Side-chain replacements in an antibody Fv modelled against an actinomycete protein

The target is a pyridoxamine 5'-phosphate oxidase N-terminal domain-containing protein from Actinomycetes, and the binder is an antibody Fv. Residues are numbered sequentially along each chain, without an antibody numbering scheme. Binder residues are marked heavy or light, and all others belong to the target.

Target sequence: MTSAQERFGSARVARLATVGSNPAGSNPVGSNTVESNTVGSETVPHLVPIVFALDSDGRTDAIYSCVDHKPKRTQRLRRLANIAANPAVSLLVDHYDDDWTALWWVRVDGRAAVVDADSPAGSTAIDVLAEKYAQYRTDRPDGPVIVVRDLRWHEWVARP

Starting Fv: VH: QVQLVQSGGEVKKPGASVKVSCKASGYTSTGRYSSWVRQAPGQGLEWMGWIDIYVDMTKYAQKVQGRVSMTIDTHTSTANMELRSLRSDDTAVYYCAKKILIIIDDGEYTSKLVWGQGTTVTVSS VL: DVVMTQSPLSLPVTLGQPASISCRSSQSLSKGNRKRGLSWFQQRPGQSPRRLIYKTSNRDSGVPDRFSGSGSGTDFTLKISRVEAEDVGVYYCMQSFKALYTFGGGTKVEIK

Folding the sequences together gives this model.
């Protein structure tokens, strides 16, 4: 693993950026389906904190994050709709310290897919997440799993 | 709407190989998983294997282990299953299946397993 | 291999009446407090299989709510609350607890 992968993988929370769209000049209307998002072609950013795991022990690197099947809203997550419409994502981990010679960040750009928890990819991802988070060993998630591949790494590390 | 279209039926001799293709259309996300099931005449369903290239894993049923290869070409959205060293008891209808998650406007989701129409493979001497 | 045994092998039913199909596994499909991959499939005459239920009780997309699944451990049940003509066909259970998946032998549902 590279220095960037070690810094990123050891972090507990990342910021997940996804690309959304917002209908131009209208209020969003509750819809049961999103088969096209060409209406109101405005592109908007969406950024949320996630727990995640880096899988570097497989044949190719991947980042996993599962959706807690018990959110305060049932299964409604903007990040899932965004990824289904546009798989381009970025993830950021950073470290702040008042000693600015200790600052760093790592950004990973990649392509995300949403898979079922009981698929081979979903089950594998949850197993890896459960190695990192004891909460998932106790209460195994059964909601959708975000799988990020085609990872491109970017880092910045302050120097004294 | 997602549809899976399989290659046409084939008649083979024992010892030959067969390749069954399964092309997905109507996908809005990548098709990186495929499962294969067969059904001998008058018999029940038999799982053959799955491939999941999200995690670079394959698993094959023990009865066909060593004789089967499964691949997915993401550029063409086509899954392929090759069965080698054919025997008469490989005569069956071969089905591909793909799992999709349907994600609707507010991030709600549901699951569906979509099947191809089946490909008849007859192995006779 | 996990052996899946279905009962009955043939189930004549009356339109509008309930129907029930049983599936038993040779090994428990539960680990701790989690249900594991028990699925139900329908195959209408001359058609490809269709998944009805996954993870014991979750309906696949587009499956009518007259179909329900239940069970735990080694014993599982598919119920049809009111049988319709389109429900004719063969029903299979399948386990995905082990990576080597196995189907039950099937239950043929016929209208009488």
């Amino acid at each position: 693993m590279t220095s960037a992968q070690e810094r990123f993988g050891s972090a507990r929370v990342a910021r997940l950026a996804t690309v959304g769209s917002n209908p131009a000049g209208s209020n969003p209307v509750g819809s049961n389906t999103v088969e096209s998002n060409t209406v109101g072609s405005e592109t908007v950013p969406h950024l949320v904190p996630i727990v995640f795991a880096l899988d570097s022990d497989g044949r190719t690197d991947a980042i996993y994050s599962c959706v807690d099947h018990k959110p305060k809203r049932t299964q409604r997550l903007r990040r899932l709709a965004n990824i289904a419409a546009n798989p381009a994502v970025s993830l950021l981990v950073d470290h702040y310290d008042d000693d600015w010679t200790a600052l760093w960040w790592v950004r990973v750009d990649g392509r995300a897919a949403v898979v079922d928890a009981d698929s081979p990819a979903g089950s594998t991802a949850i197993d890896v997440l459960a190695e990192k988070y004891a909460q998932y060993r106790t209460d195994r998630p059964d909601g959708p799993v975000i799988v990020v591949r085609d990872l491109r790494w970017h880092e910045w590390v302050a120097r004294p | 709407q997602v549809q899976l279209v399989q290659s046409g039926g084939e008649v083979k001799k024992p010892g030959a190989s067969v390749k069954v293709s399964c092309k997905a259309s109507g996908y809005t996300s990548t098709g990186r998983y495929s499962s294969w099931v067969r059904q001998a005449p008058g018999q029940g369903l038999e799982w053959m294997g799955w491939i999941d290239i999200y995690v670079d894993m394959t698993k094959y049923a023990q009865k066909v282990q060593g004789r089967v290869s499964m691949t997915i070409d993401t550029h063409t959205s086509t899954a392929n299953m090759e069965l080698r060293s054919l025997r008469s008891d490989d005569t069956a209808v071969y089905y591909c299946a793909k799992k999709i998650l349907i994600i609707i406007d507010d991030g709600e989701y549901t699951s569906k397993l979509v099947w191809g129409q089946g490909t008849t493979v007859t192995v006779s001497s | 291999d996990v052996v899946m045994t279905q009962s009955p092998l043939s189930l004549p039913v009356t339109l509008g009446q309930p129907a029930s199909i049983s599936c038993r596994s040779s090994q428990s499909l539960s680990k701790g407090n989690r249900k594991r991959g028990l699925s139900w499939f329908q195959q209408r005459p001359g058609q490809s299989p269709r998944r009805l239920i996954y993870k014991t009780s979750n309906r696949d997309s587009g499956v009518p709510d007259r179909f329900s699944g239940s069970g735990s451990g080694t014993d599982f049940t598919l119920k049809i609350s009111r049988v319709e003509a389109e429900d004719v066909g063969v029903y299979y259970c399948m386990q995905s607890f082990k990576a080597l998946y196995t189907f039950g032998g099937g239950t043929k549902v016929e209208i009488k």

The site runs from a strand (A113 to V115) through an acidic loop (D116 to S119) into a helix beginning at P120. Around it lie the strand residue R149, a helix bearing L80 and A81, and a loop containing R140 and P144. All structures and outcomes here are computed predictions, and experiments might show otherwise. Each mutant is built on and compared with the current lead, initially the starting Fv.

1. Heavy T28G with heavy E108S is predicted to favor binding. Position 28, in CDR-H1, has no stable target contact before or after. In CDR-H3, heavy E108 also has none, but the serine forms a backbone-to-backbone hydrogen bond with Q75 as the pose shifts. Since that bond uses no side chain, any benefit may come from how the loop settles. The contributions cannot be separated, and both replacements are carried forward.

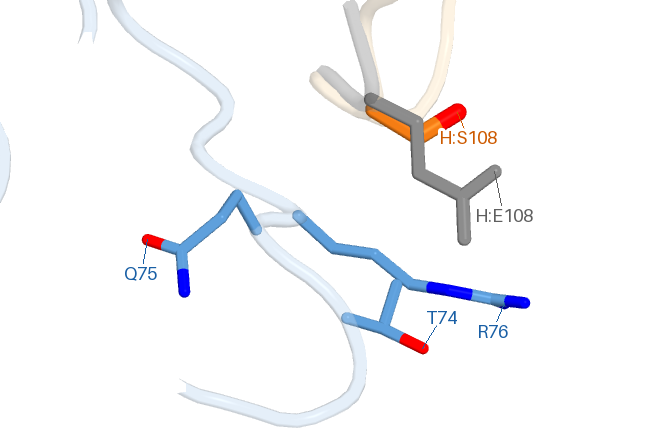
Heavy E108S is shown with target T74, Q75 and R76, with the old side chain gray, the new one orange and target residues blue. Dashes in these pictures mark polar contacts in a single prediction; some don't hold up in repeat predictions, and the text doesn't count them.

2. The mutant carrying heavy Y54F, I102Y and Y109H should, by prediction, bind far less tightly than the current lead. In the lead, heavy Y54 of CDR-H2 rests against A113, V115 and A121, and its backbone hydrogen-bonds to R149. In CDR-H3, heavy I102 grazes V29, while heavy Y109 lies against Q75 and P144. The mutant cannot be placed reliably, so there are no new contacts to identify the cause. The lead is unchanged.

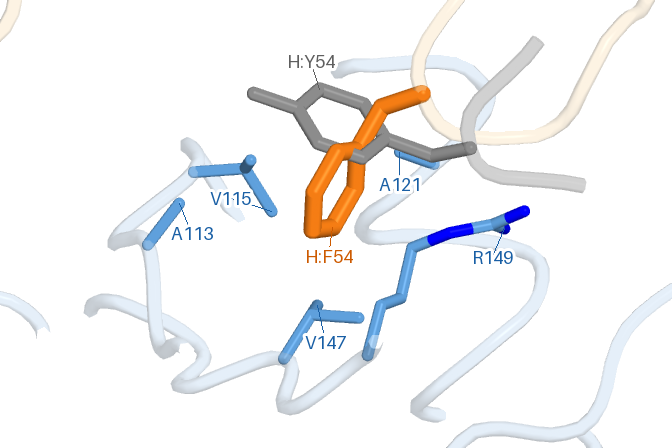
Heavy Y54F is shown with target A113, V115, A121, V147 and R149.

3. If heavy Y54N and V55I are introduced, the current lead is predicted to be outperformed. The smaller asparagine gives up A113 and V115 but keeps A121 and the backbone bond to R149. Isoleucine, one carbon larger than valine, adds P120 to the packing on A121 and T124. Heavy I53 also gains a backbone bond to R149, although heavy I103 loses A84. A closer fit of CDR-H2 against the nonpolar start of the helix may explain the gain, and the pair is retained.

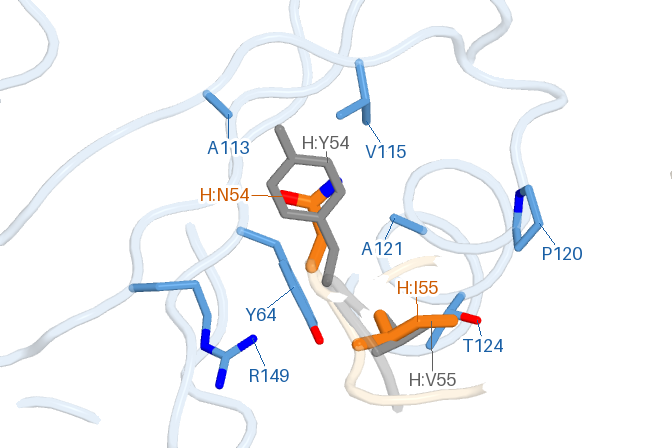
Heavy Y54N and V55I are shown with target A113, V115, P120, A121, T124 and R149.

4. In the model, light N33D appears to be neutral for binding. The CDR-L1 asparagine only brushes the stretch from R137 to R140, and the aspartate makes no stable contact, while heavy I103 regains A84. A negative charge might be expected to suit these arginines, but no salt bridge forms. The lead keeps its asparagine.

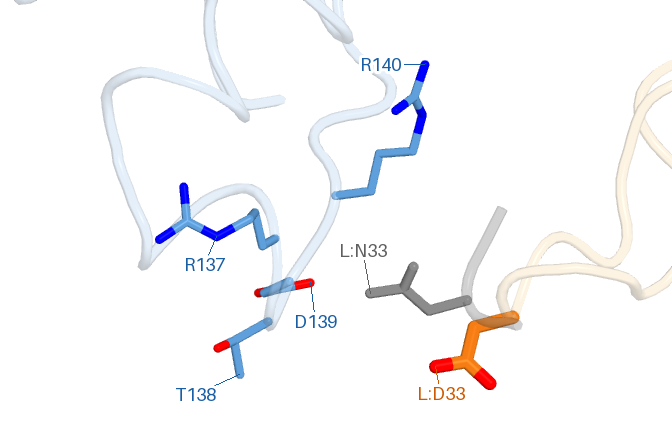
Light N33D is shown with target R137, T138, D139 and R140.

5. The heavy R32Y and I55G mutant looks like a far worse binder than the current lead in the prediction. Tyrosine in CDR-H1 removes a positive charge close to R149 but makes no lasting contact. Glycine gives up the isoleucine's packing on P120, A121 and T124, and only skims A121 and R149. The pose moves, and heavy N54 loses A121. Heavy M57 reaches P120, and salt bridges form from heavy K99 to D116 and light K98 to D127, yet these do not compensate. The missing side chain at heavy 55 is a plausible cause, though it is not tested alone. The mutant is discarded.

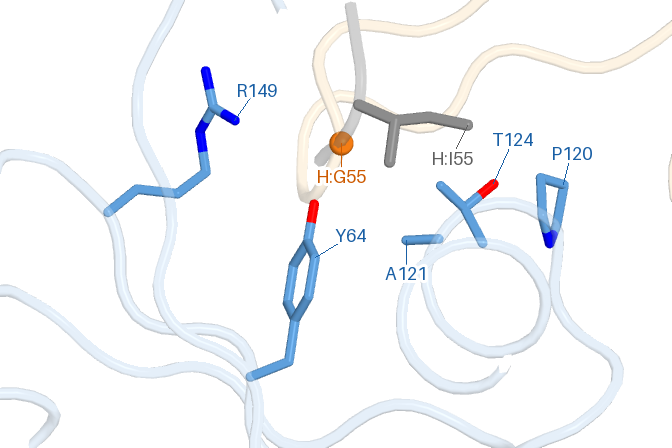
Heavy I55G is shown with target Y64, P120, A121, T124 and R149.

6. Provided heavy Y27W, light R34P and light Y54R are present, the binder's predicted hold on the target loosens. Heavy 27 makes no stable contact either way, and the framework position light 54 remains marginal beside D118. The clearest change is in CDR-L1, where light R34 forms a salt bridge with D127 and lies against R140. Proline does neither, and it may also constrain the loop. In the shifted pose, light R36 reaches R140 and light K55 pairs with D142, but heavy I55 loses T124. Loss of the D127 pairing may contribute, and the lead stands.

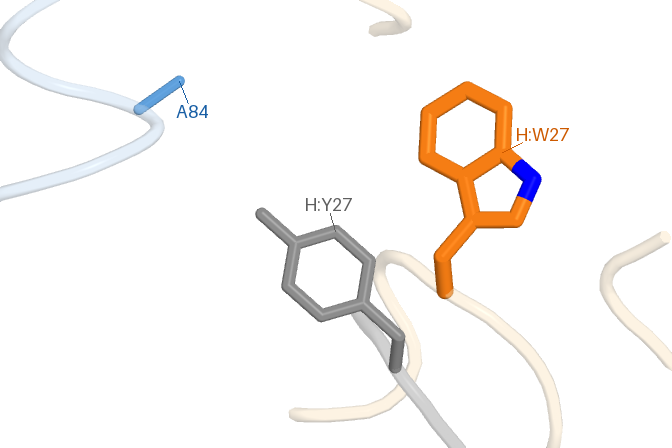
Heavy Y27W is shown with target A84.

7. Heavy D56E, heavy D106P and light K55R together are computed to be strongly unfavorable. In the lead, heavy D56 forms a salt bridge with R149, and heavy D106 just reaches L77. Light K55, in CDR-L2, pairs with D116, rests on D118 and hydrogen-bonds to the backbone of D142. No dependable pose emerges for the mutant. D56E and K55R preserve charge but alter reach and shape, while proline restricts the CDR-H3 backbone. Any of these could be responsible, and none is kept.

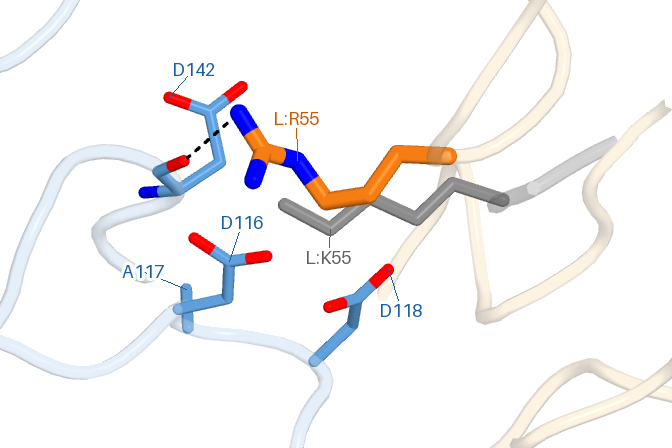
Light K55R is shown with target D116, A117, D118 and D142.

8. The heavy N54L and D56W mutant is expected to bind about as well as the current lead. Leucine keeps A121 and the backbone bond to R149, and adds packing on A113. Tryptophan gives up the salt bridge with R149 and has only glancing contact there and at T60. As the pose shifts, heavy I53 loses its bond to R149, while heavy R32 moves away from that like charge. Gains and losses may cancel, which suggests that the salt bridge is dispensable in this combination. The lead is retained.

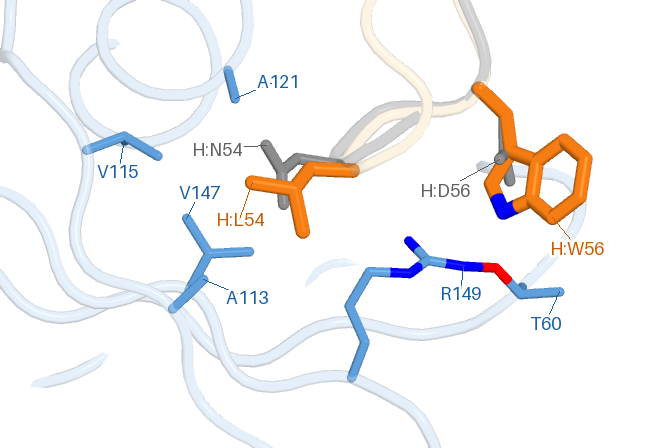
Heavy N54L and D56W are shown with target T60, A113, V115, A121, V147 and R149.

9. If heavy I53V and I55V are made, the current lead is predicted to remain the better binder. Each replacement removes one carbon. Position 53 keeps its backbone bond to R149, whereas valine at 55 still covers A121 and T124 but no longer reaches P120. Together with mutants 3 and 5, this suggests that packing on P120 from heavy 55 is useful, although an effect of I53V cannot be excluded. Both isoleucines stay.

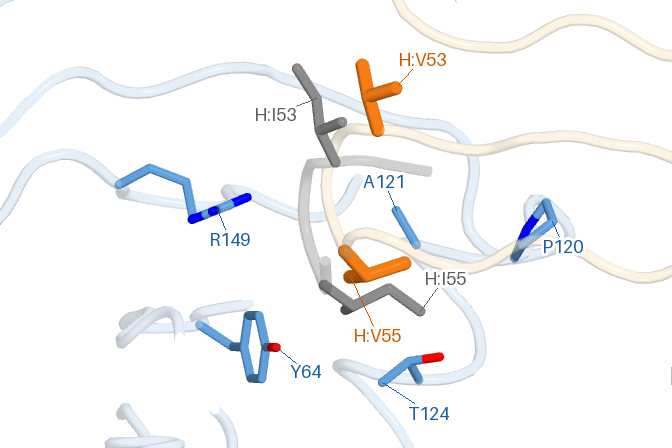
Heavy I55V and I53V are shown with target Y64, P120, A121, T124 and R149.

10. In the prediction, heavy I55L with light R36T appears to compromise binding severely. The lead's heavy I55 covers P120, A121 and T124, whereas light R36 of CDR-L1 has no stable target contact. The mutant has no reliable placement. Leucine matches isoleucine in size but branches farther from the backbone, so it may fit the helix poorly. Alternatively, the arginine may support its own loop. Neither replacement is adopted.

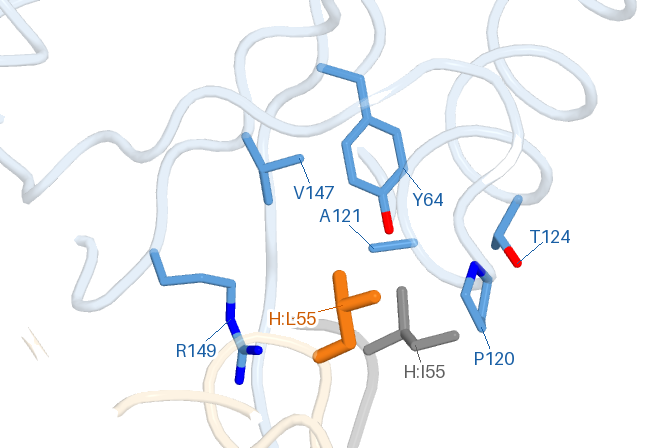
Heavy I55L, overlaid on the earlier design's pose, is shown with target Y64, P120, A121, T124, V147 and R149.

11. The heavy Y33I and light Y54H mutant looks, as modelled, like a much weaker binder than the current lead. Heavy Y33 of CDR-H1 lies against P120, but isoleucine only grazes S119. Light 54 loses its faint contact with D116 and D118, the pose shifts, and heavy Y109 leaves H69. Aromatic rings pack well against proline, so removing this one is the likelier explanation, though it is not isolated. Both tyrosines remain.

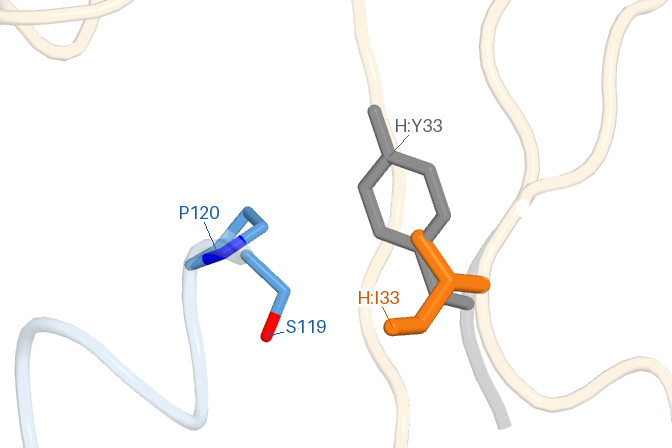
Heavy Y33I is shown with target S119 and P120.

12. With heavy S111V present, the binder's predicted grip stays about the same. The CDR-H3 serine hydrogen-bonds to D116, whereas valine, lacking a hydroxyl, simply packs against it. The position seems to accept either kind of contact from a small side chain. The lead keeps serine.

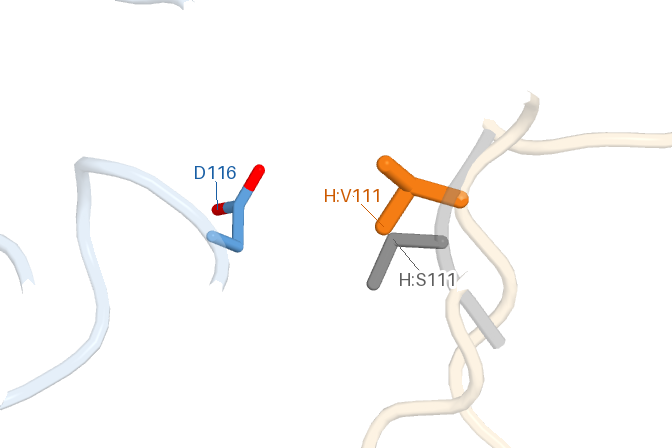
Heavy S111V is shown with target D116.

13. Heavy L101Y with heavy Y109Q is predicted to be highly unfavorable. In the lead's CDR-H3, heavy L101 sits against V114 and D116, and heavy Y109 against H69 and P144. The mutant yields no trustworthy pose. Tyrosine may be too bulky at 101, and glutamine lacks a ring to lay on P144. Mutant 2 also replaces heavy Y109 and fares similarly, but other replacements accompany it in both cases. The lead is unchanged.

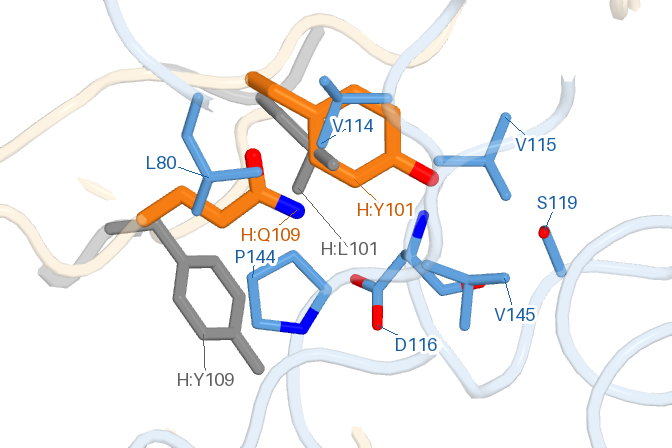
Heavy L101Y and Y109Q, overlaid on the earlier design's pose, are shown with target L80, V114, V115, D116, S119, P144 and V145.

14. The light S96Y mutant should, according to the model, bind more tightly than the current lead. The CDR-L3 serine has no stable target contact, but tyrosine both packs against D118 and hydrogen-bonds to it. Light K55 also gains a salt bridge with D142, while heavy Y109 loses H69. As the only replacement, S96Y takes the credit, probably because its ring spans the gap and carries a hydroxyl to the acidic loop. This mutant becomes the lead.

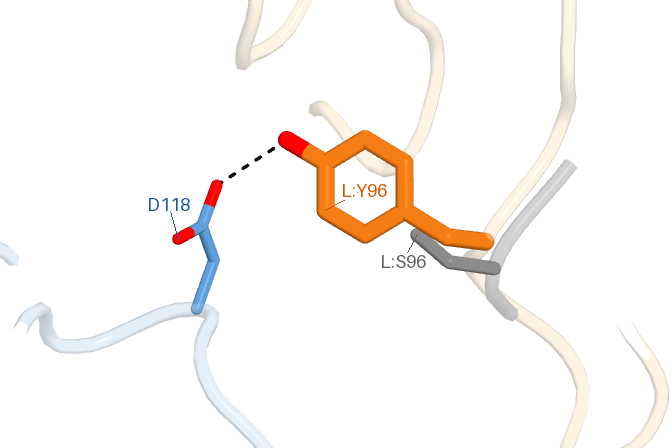
Light S96Y is shown with target D118.

15. If heavy K99Y, heavy I104G and light R34K are introduced, the current lead is expected to be surpassed. In CDR-H3, heavy K99 packs on D116 and forms a salt bridge with D118, whereas tyrosine trades that bridge for packing across D116, D118 and S119. Glycine at heavy 104 gives up only a slight contact with A81. Light K34 preserves the D127 salt bridge and the packing on R140, but loses the arginine's hydrogen bond to S123. Light K55 also loses its bonds to D142. Broader coverage of the acidic loop may outweigh these polar losses, although no replacement is isolated. All three are carried forward.

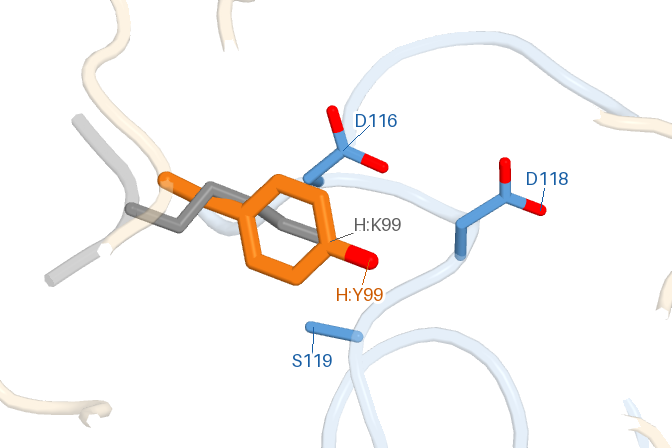
Heavy K99Y is shown with target D116, D118 and S119.

16. In the model, heavy D52Y with heavy G107L appears to weaken binding greatly. Heavy D52 of CDR-H2 fits against P120 and A121 and hydrogen-bonds to the A121 backbone, while heavy G107 of CDR-H3 only brushes L77. The mutant cannot be positioned with confidence. Aspartate suits the exposed backbone amides at the start of a helix, and tyrosine could crowd that spot. Leucine could also disturb a loop conformation that needs glycine. Neither is kept.

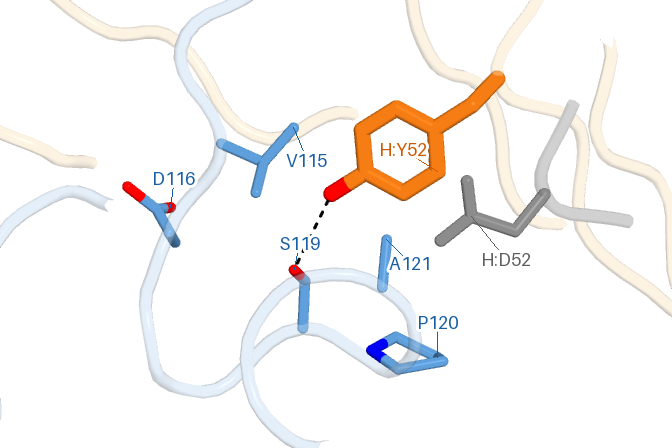
Heavy D52Y is shown with target V115, D116, S119, P120 and A121.

The best design overall is mutant 15, which has a confidently modelled interface and is predicted to bind far better than the starting Fv. It carries heavy T28G, Y54N, V55I, K99Y, I104G and E108S, with light R34K and S96Y.

Final Fv: VH: QVQLVQSGGEVKKPGASVKVSCKASGYGSTGRYSSWVRQAPGQGLEWMGWIDINIDMTKYAQKVQGRVSMTIDTHTSTANMELRSLRSDDTAVYYCAKYILIIGDDGSYTSKLVWGQGTTVTVSS VL: DVVMTQSPLSLPVTLGQPASISCRSSQSLSKGNKKRGLSWFQQRPGQSPRRLIYKTSNRDSGVPDRFSGSGSGTDFTLKISRVEAEDVGVYYCMQYFKALYTFGGGTKVEIK

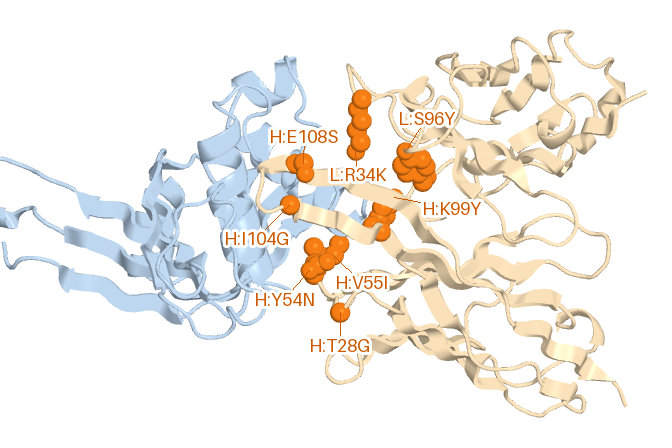
The whole final complex is shown with the target pale blue, the binder pale orange and side chains that differ from the start as orange spheres.

The predictions favor a binder that closely surrounds P120 and A121, with aromatic rings at heavy 33 and 50, aspartate at heavy 52 and isoleucine at heavy 55. R149 is held by the backbone of heavy 53 and 54 and by a salt bridge from heavy D56, which can be traded away in at least one combination. On the acidic loop, the predictions favor tyrosine at light 96 and, less certainly, at heavy 99, while heavy 111 accepts serine or valine. Nonpolar residues complete the interface, with heavy L101 on V114, heavy I103 on L80, A81 and A84, and heavy Y109 on P144. Lysine or arginine at light 34 pairs with D127.

The changes to avoid, all inferred from combined replacements, are shrinking or reshaping heavy I55, replacing the tyrosine at heavy 33 or 109, adding bulk at heavy 52 or 101, and placing proline at light 34. Additional salt bridges do not by themselves ensure better predicted binding, and the models appear to favor preserving close packing around the start of the helix and the loop before it.